# Loop replacements in a nanobody directed at a DUF971 protein

The target is a DUF971 domain-containing protein from Hyphomicrobiales.

Target sequence: MTPLQLTLKPERRTLAITWDGGDISLIPASVLRRRSRDAEVLRASLDGRDENFDNVQVADIEPIGSYGIRLVFSDGHDRGIYPWQYLREIADSLA

Starting nanobody, numbered sequentially along the chain: QVQLQESGGGLVQAGDSLRLSCAASGRTFSSGSMGWFRQAPGKEREFVAGILWIDGSTHYADFVKGRFTISRDNVKNTVYLQMNSLKPEDTAVYYCAASIISIDKPTERLYNYWGQGTQVTVSS

A model of the two together, with the target as the first chain:
């Protein structure tokens, strides 16, 4: 599933995704940051470390080919890649 | 697949106006954003103006606000940049760009479709 549009809400704390068919998902930046599929994030999760990302913002968005985005966060994390399918899974988990 | 084609550049005198056009082919840009960037010799490419396709809202760099107007024609799948009161420092190659991503302070990384550029030269 490919989104029609992605936007950042004011203060860059929420990613809004308009999907094919017009429905809109709102994903907090903290959730995106916590669920980054970077190796260091996965290792911290496996070690039982639960970090607080409540204040994190999305500093930048970069398209990755035709299949997803990379997010840059205000805490310096820049290795998280989010295919469209994964963004949909995250959005569905919040509903 | 998207192709962007700029036109309307040229040589003008300070104080003149120019209208740049950017025609999109391959698909419509009924969502996301389009914009104009420029690059003067020896400088980094910089944002000029952008428009969100879905509602037509616009954004301008501070240095061009009030002199340039971005607009769109949904039927022609075309975006325009009306440039008034041109100054020699506006001399640059102007690039049209597009993305499926909309953000209130767009960066060059946002845009993944680019035209080849059109030269604007403003003589004193």
């Amino acid at each position: 599933m490919t989104p029609l549009q992605l936007t950042l809400k004011p203060e860059r704390r929420t990613l809004a995704i308009t999907w094919d068919g017009g429905d809109i998902s709102l994903i907090p930046a903290s959730v995106l940051r916590r669920r980054s599929r970077d190796a260091e994030v996965l290792r911290a999760s496996l070690d039982g470390r639960d970090e607080n990302f409540d204040n994190v913002q999305v500093a930048d968005i970069e398209p990755i080919g035709s299949y997803g985005i990379r997010l840059v966060f205000s805490d310096g994390h820049d290795r998280g890649i989010y295919p469209w399918q994964y963004l949909r899974e995250i959005a569905d988990s919040l509903a | 697949q998207v192709q962007l084609q700029e036109s309307g550049g040229g040589l003008v005198q300070a104080g003149d106006s120019l209208r740049l056009s950017c025609a999109a082919s391959g698909r419509t840009f009924s969502s996301g954003s389009m914009g104009w960037f420029r690059q003067a010799p020896g400088k980094e490419r910089e944002f000029v103006a952008g428009i969100l396709w879905i509602d037509g809202s616009t954004h301008y760099a501070d240095f061009v606000k009030g002199r340039f107007t971005i607009s769109r024609d949904n039927v022609k799948n075309t975006v325009y940049l009306q440039m008034n009161s041109l100054k020699p420092e506006d001399t640059a190659v102007y690039y049209c760009a597009a993305s499926i991503i909309s953000i209130d302070k767009p960066t060059e990384r946002l845009y993944n479709y680019w035209g080849q550029g059109t030269q604007v030269t403003v003589s004193s």

Every structure and every effect on binding described here is computed by a predictive model, not measured.

## The CDR3 loop

The first candidate makes Ser102Val and Arg109Glu in the nanobody's CDR3, and its predicted affinity is lower than that of the starting design, which serves as the reference. A hydroxyl is lost and a charge reversed, but neither design is placed reliably on the target, so no contact can be blamed.

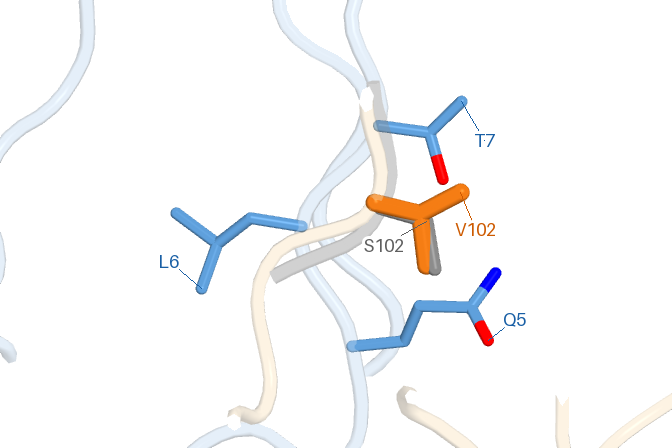
Ser102Val with target Gln5, Leu6 and Thr7; in the close-ups, old side chains are gray, new ones orange and target residues blue. In every panel, a dashed line is a polar contact in that particular model; the text goes by what most predictions agree on, which may be fewer bonds.

Ile100Leu with Leu110Phe, both in CDR3, is inferior by the score. The pair keeps both positions hydrophobic while shifting a branch point and adding an aromatic ring. The binding mode remains undefined.

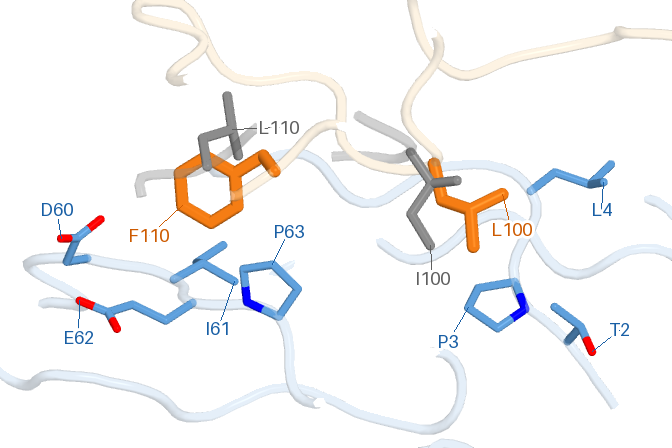
Ile100Leu and Leu110Phe with target Thr2 to Leu4 and Asp60 to Pro63.

Combining Arg109Asn and Asn112His in the same loop also gives lower predicted affinity. A long cation becomes a short amide and an amide becomes an imidazole, with no dependable contacts to interpret.

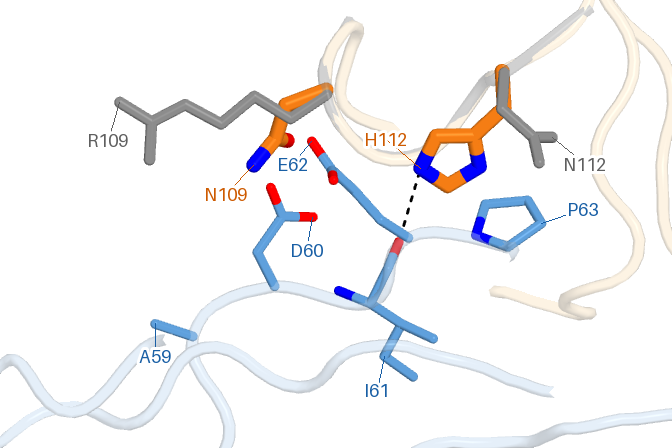
Arg109Asn and Asn112His with target Ala59 to Pro63, the old binder overlaid on the new pose.

## CDR3 with CDR1 and CDR2

Ile54Leu in CDR2, paired with Asn112Ser in CDR3, leaves the score essentially unchanged. Both replacements preserve the general character of the side chain, and the model still cannot settle on a complex. The starting design remains the reference.

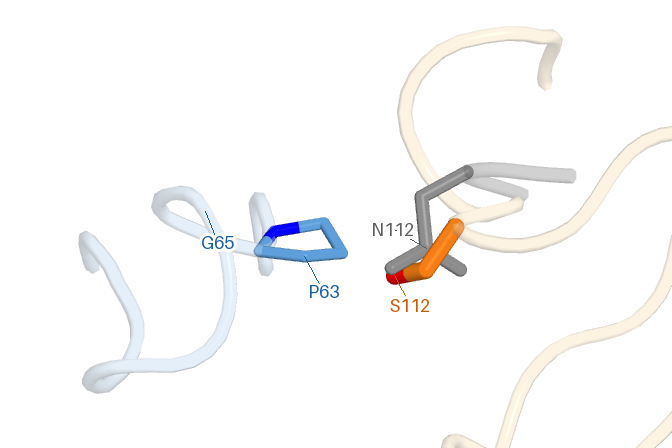
Asn112Ser with target Pro63 and Gly65.

For Ile103Pro, Asp104Asn and Asn112Pro together, predicted affinity is lower. The prolines constrain the CDR3 backbone and the asparagine removes a negative charge, although the uncertain pose does not reveal which change matters.

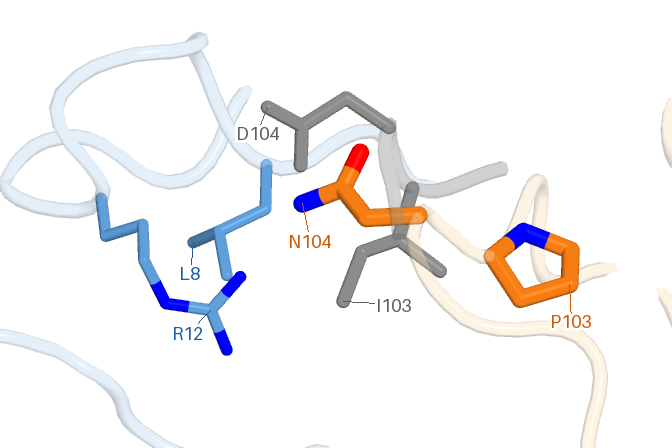
Ile103Pro and Asp104Asn with target Leu8 and Arg12.

The next candidate joins Gly32Ile in CDR1 to Ile101Pro in CDR3 and proves inferior by the score. Each replacement restricts backbone conformation, a possible cost that cannot be checked without a credible complex.

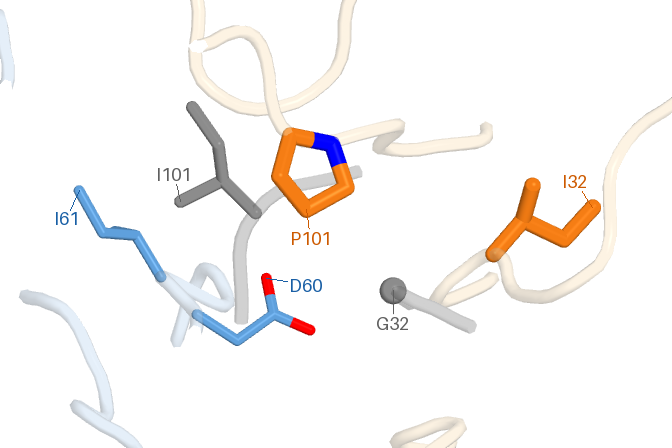
Gly32Ile and Ile101Pro with target Asp60 and Ile61, the old binder overlaid on the new pose.

Ile101Tyr, Ser102Asp and Asp104Gly yield lower predicted affinity. They introduce an aromatic ring and move the acidic group earlier in CDR3, leaving a flexible glycine behind. The nanobody's placement stays unresolved.

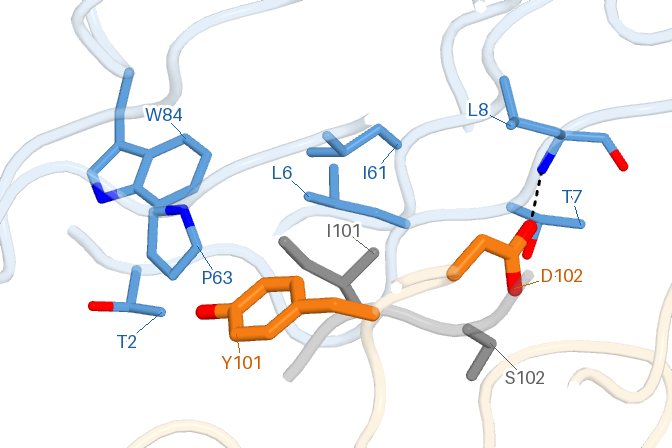
Ile101Tyr and Ser102Asp with target residues including Leu6, Thr7, Ile61 and Trp84.

With Ile54Met in CDR2 and Arg109Trp and Leu110Pro in CDR3, the candidate is inferior by the score. Trading a charge for a large ring, next to a rigid proline, produces no trustworthy interface.

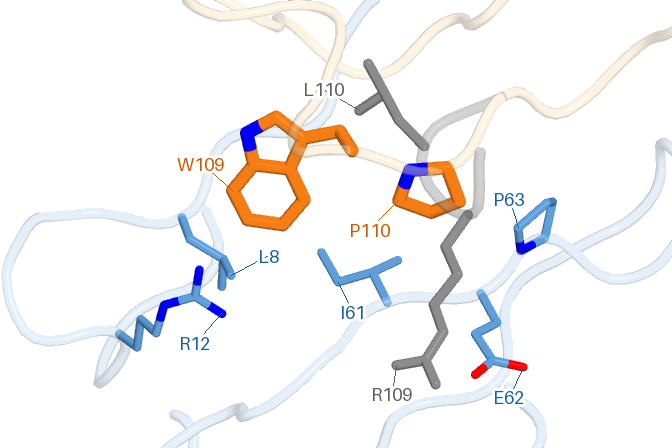
Arg109Trp and Leu110Pro with target Leu8, Arg12 and Ile61 to Pro63, the old binder overlaid on the new pose.

## The later positions of CDR3 and accompanying sites

Ile103Phe, Lys105Gly and Leu110Val leave predicted affinity about level. In a design that still lacks a defined pose, this is weak evidence that CDR3 tolerates the added ring and the shortened side chains.

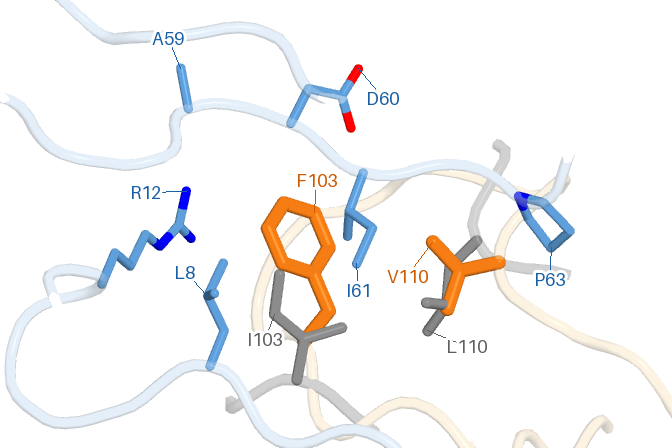
Ile103Phe and Leu110Val with target Leu8, Arg12, Asp60, Ile61 and Pro63.

Ser31Thr in CDR1, with Ile101Leu and Arg109Lys in CDR3, is inferior by the score. All three are chemically conservative, and no reliable contacts are available to explain the decline. The reference is still the starting design.

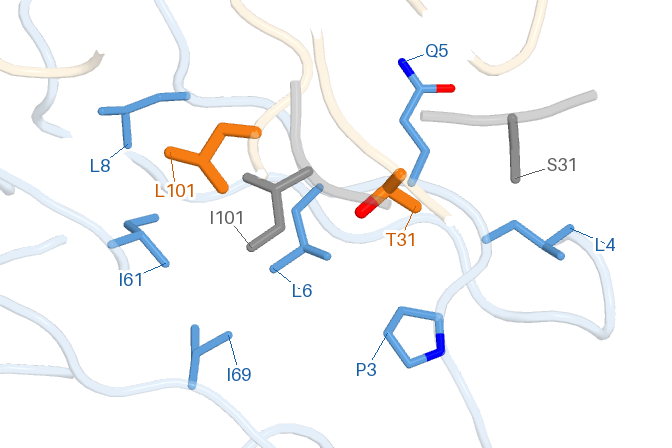
Ser31Thr and Ile101Leu with target Pro3 to Leu6, Leu8, Ile61 and Ile69.

Leu52Arg in CDR2 and Leu110Thr in CDR3 give a much higher predicted affinity, and this candidate becomes the reference. A defined complex now appears. The nanobody's Arg52 grazes the target's Thr7, while its Thr110 lies lightly against the target's Asp60, Ile61 and Pro63. Polar side chains may suit these sites, beside a hydroxyl and a carboxylate, better than leucines do. Such light contacts hardly account for so large a gain, however, and neither replacement is tested alone.

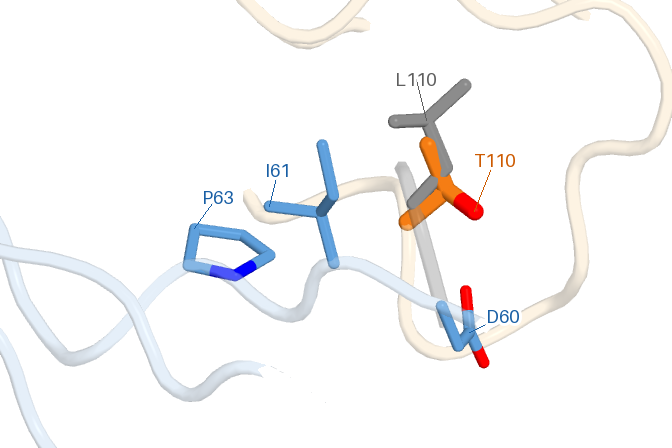
Leu110Thr with target Asp60, Ile61 and Pro63.

Adding Ile101Lys, Lys105Gln and Asn112Val in CDR3 makes predicted affinity far lower, and the model loses confidence in the pose. In the reference, Ile101 rests on the target's Ile61, Glu62 and Pro63, Lys105 just reaches its Arg12, and Asn112 sits against its Pro63. Despite the nearby glutamate, the surface under position 101 is largely nonpolar, so a lysine there is a plausible cause. The other two replacements may contribute, and none is retained.

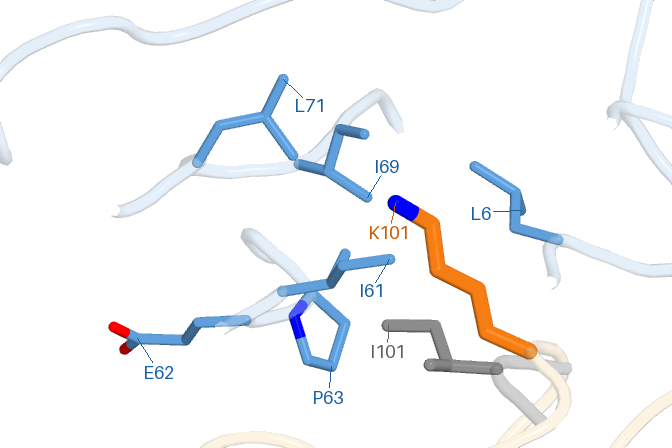
Ile101Lys with target Leu6, Ile61 to Pro63, Ile69 and Leu71, the variant overlaid on the earlier pose.

## CDR1 and the two ends of CDR3

The candidate bearing Ser31Tyr in CDR1, Ile54Asn in CDR2 and Asn112Ser in CDR3 is superior by the score and becomes the reference. Ser31 donates a hydrogen bond to the backbone of the target's Leu4 and lies against its Gln5. Tyr31 gives up that bond but spreads across the target's Leu4, Gln5 and Thr18, all strand residues. Asn54 only brushes the target's Gln5, as the isoleucine does. Ser112 has a lighter contact with the target's Pro63 than the asparagine, and the nanobody's Ile100 no longer packs against the target's Pro3. The broader coverage by the ring is the likeliest source of the gain, though the three effects are not separated.

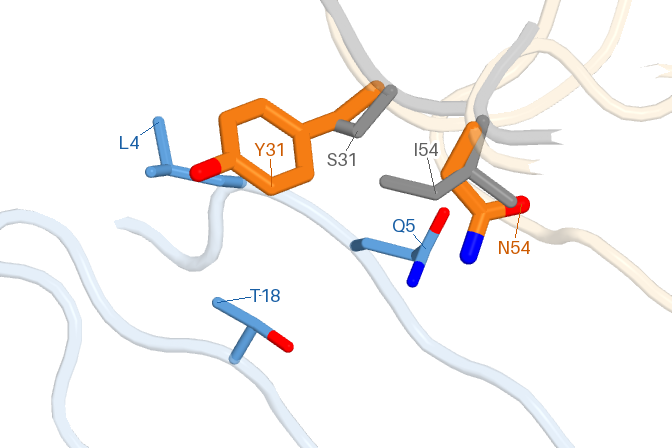
Ser31Tyr and Ile54Asn with target Leu4, Gln5 and Thr18.

Predicted affinity is far lower after Tyr31Phe and Gly32Lys in CDR1 and Ile100Leu in CDR3, and no convincing pose survives. In the reference, Tyr31 covers the target's strand surface and the backbone of Gly32 hydrogen-bonds to the target's Gln5. Ile100 nestles against the target's Leu4, Leu6 and helical Trp84, and forms a main-chain hydrogen bond with that Leu6. A side chain at position 32 may obstruct this close approach, and leucine may fit position 100 less well than the β-branched isoleucine. Both ideas agree with the earlier Gly32Ile and Ile100Leu candidates, but neither is isolated, nor is the loss of the tyrosine hydroxyl.

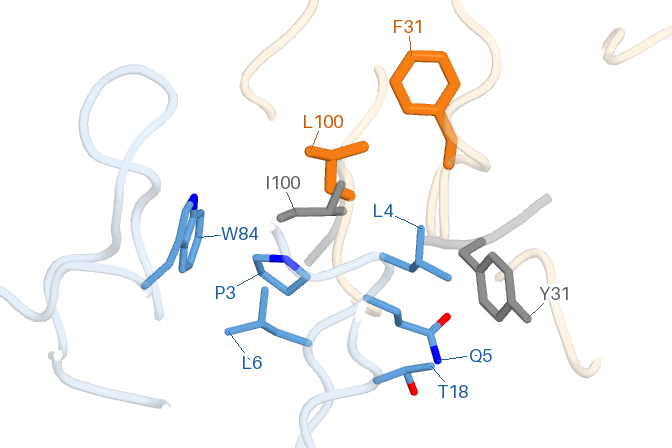
Tyr31Phe and Ile100Leu with target Pro3 to Leu6, Thr18 and Trp84, the variant overlaid on the earlier pose.

Ile100Asp with Ser112Asp, at opposite ends of CDR3, is greatly inferior by the score and has no dependable pose. Position 100 faces the hydrophobic cluster of the target's Leu4, Leu6 and Trp84, where a carboxylate would shed water with little compensation. Because Ser112 makes only a glancing contact with the target's Pro63, Ile100Asp is the more probable cause.

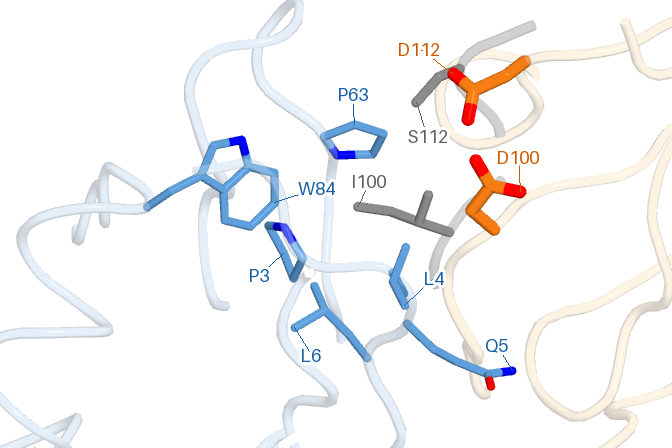
Ile100Asp and Ser112Asp with target Pro3 to Leu6, Pro63 and Trp84.

Arg109Lys and Thr110Ile in CDR3 lower the predicted affinity, so the reference stands. Arg109 packs against the target's Glu62 despite lying near its positively charged Arg70, whereas Lys109 loses the packing and keeps the unfavorable charge proximity. Ile110 still skims the target's Ile61 and Pro63 but no longer reaches its Asp60. Elsewhere, Ile100 loses contact with the target's Leu4, Ile101 with its Glu62, and the Ser102 backbone no longer hydrogen-bonds to its Thr7. The pair therefore appears to disturb the seating of the whole loop.

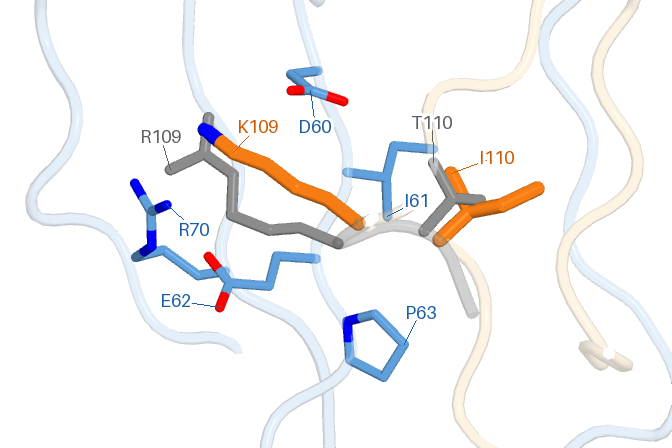
Arg109Lys and Thr110Ile with target Asp60 to Pro63 and Arg70.

## The complete interface

The best design carries Ser31Tyr, Leu52Arg, Ile54Asn, Leu110Thr and Asn112Ser. Its predicted affinity is far higher than that of the starting nanobody, and its interface is modelled with moderate confidence.

Final sequence: QVQLQESGGGLVQAGDSLRLSCAASGRTFSYGSMGWFRQAPGKEREFVAGIRWNDGSTHYADFVKGRFTISRDNVKNTVYLQMNSLKPEDTAVYYCAASIISIDKPTERTYSYWGQGTQVTVSS

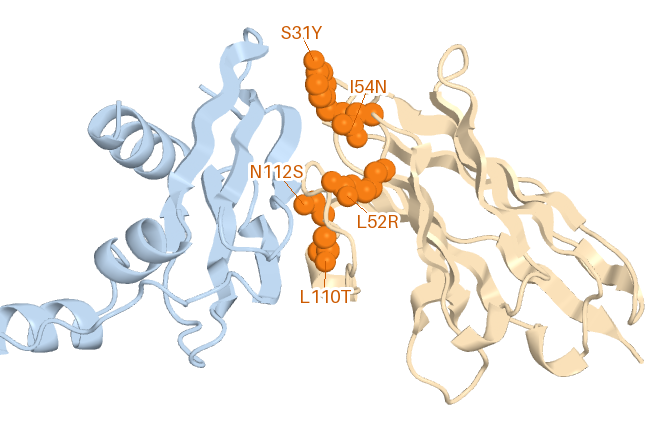
The final complex, with the target pale blue, the nanobody pale orange and side chains that differ from the start as orange spheres.

The predictions favor a binder that pairs with the target's strand from Leu4 to Leu8. The nanobody's Ile100 and Ser102 both make main-chain hydrogen bonds with the target's Leu6, and Ser102 also contacts its Gln5 and Thr7. Hydrophobic side chains flank this pairing: Ile100 on the target's Leu4, Leu6 and Trp84, Ile101 on its Ile61 to Pro63, and Ile103 on its Leu8. From CDR1, the modelled interface uses a tyrosine at 31 for broad packing and a glycine at 32, whose backbone bonds to the target's Gln5.

Polar residues complete the site. Arg52 hydrogen-bonds to the target's Thr7 in the final model, Asp104 forms a salt bridge with its Arg12, and Arg109 lies along its Glu62, with a small polar threonine next door at 110. Although every inference rests on combined replacements, the predictions argue against charges at 100 and 101, bulky side chains at 32, prolines in CDR3, and even conservative substitutes for Ile100, Ile101 and Arg109.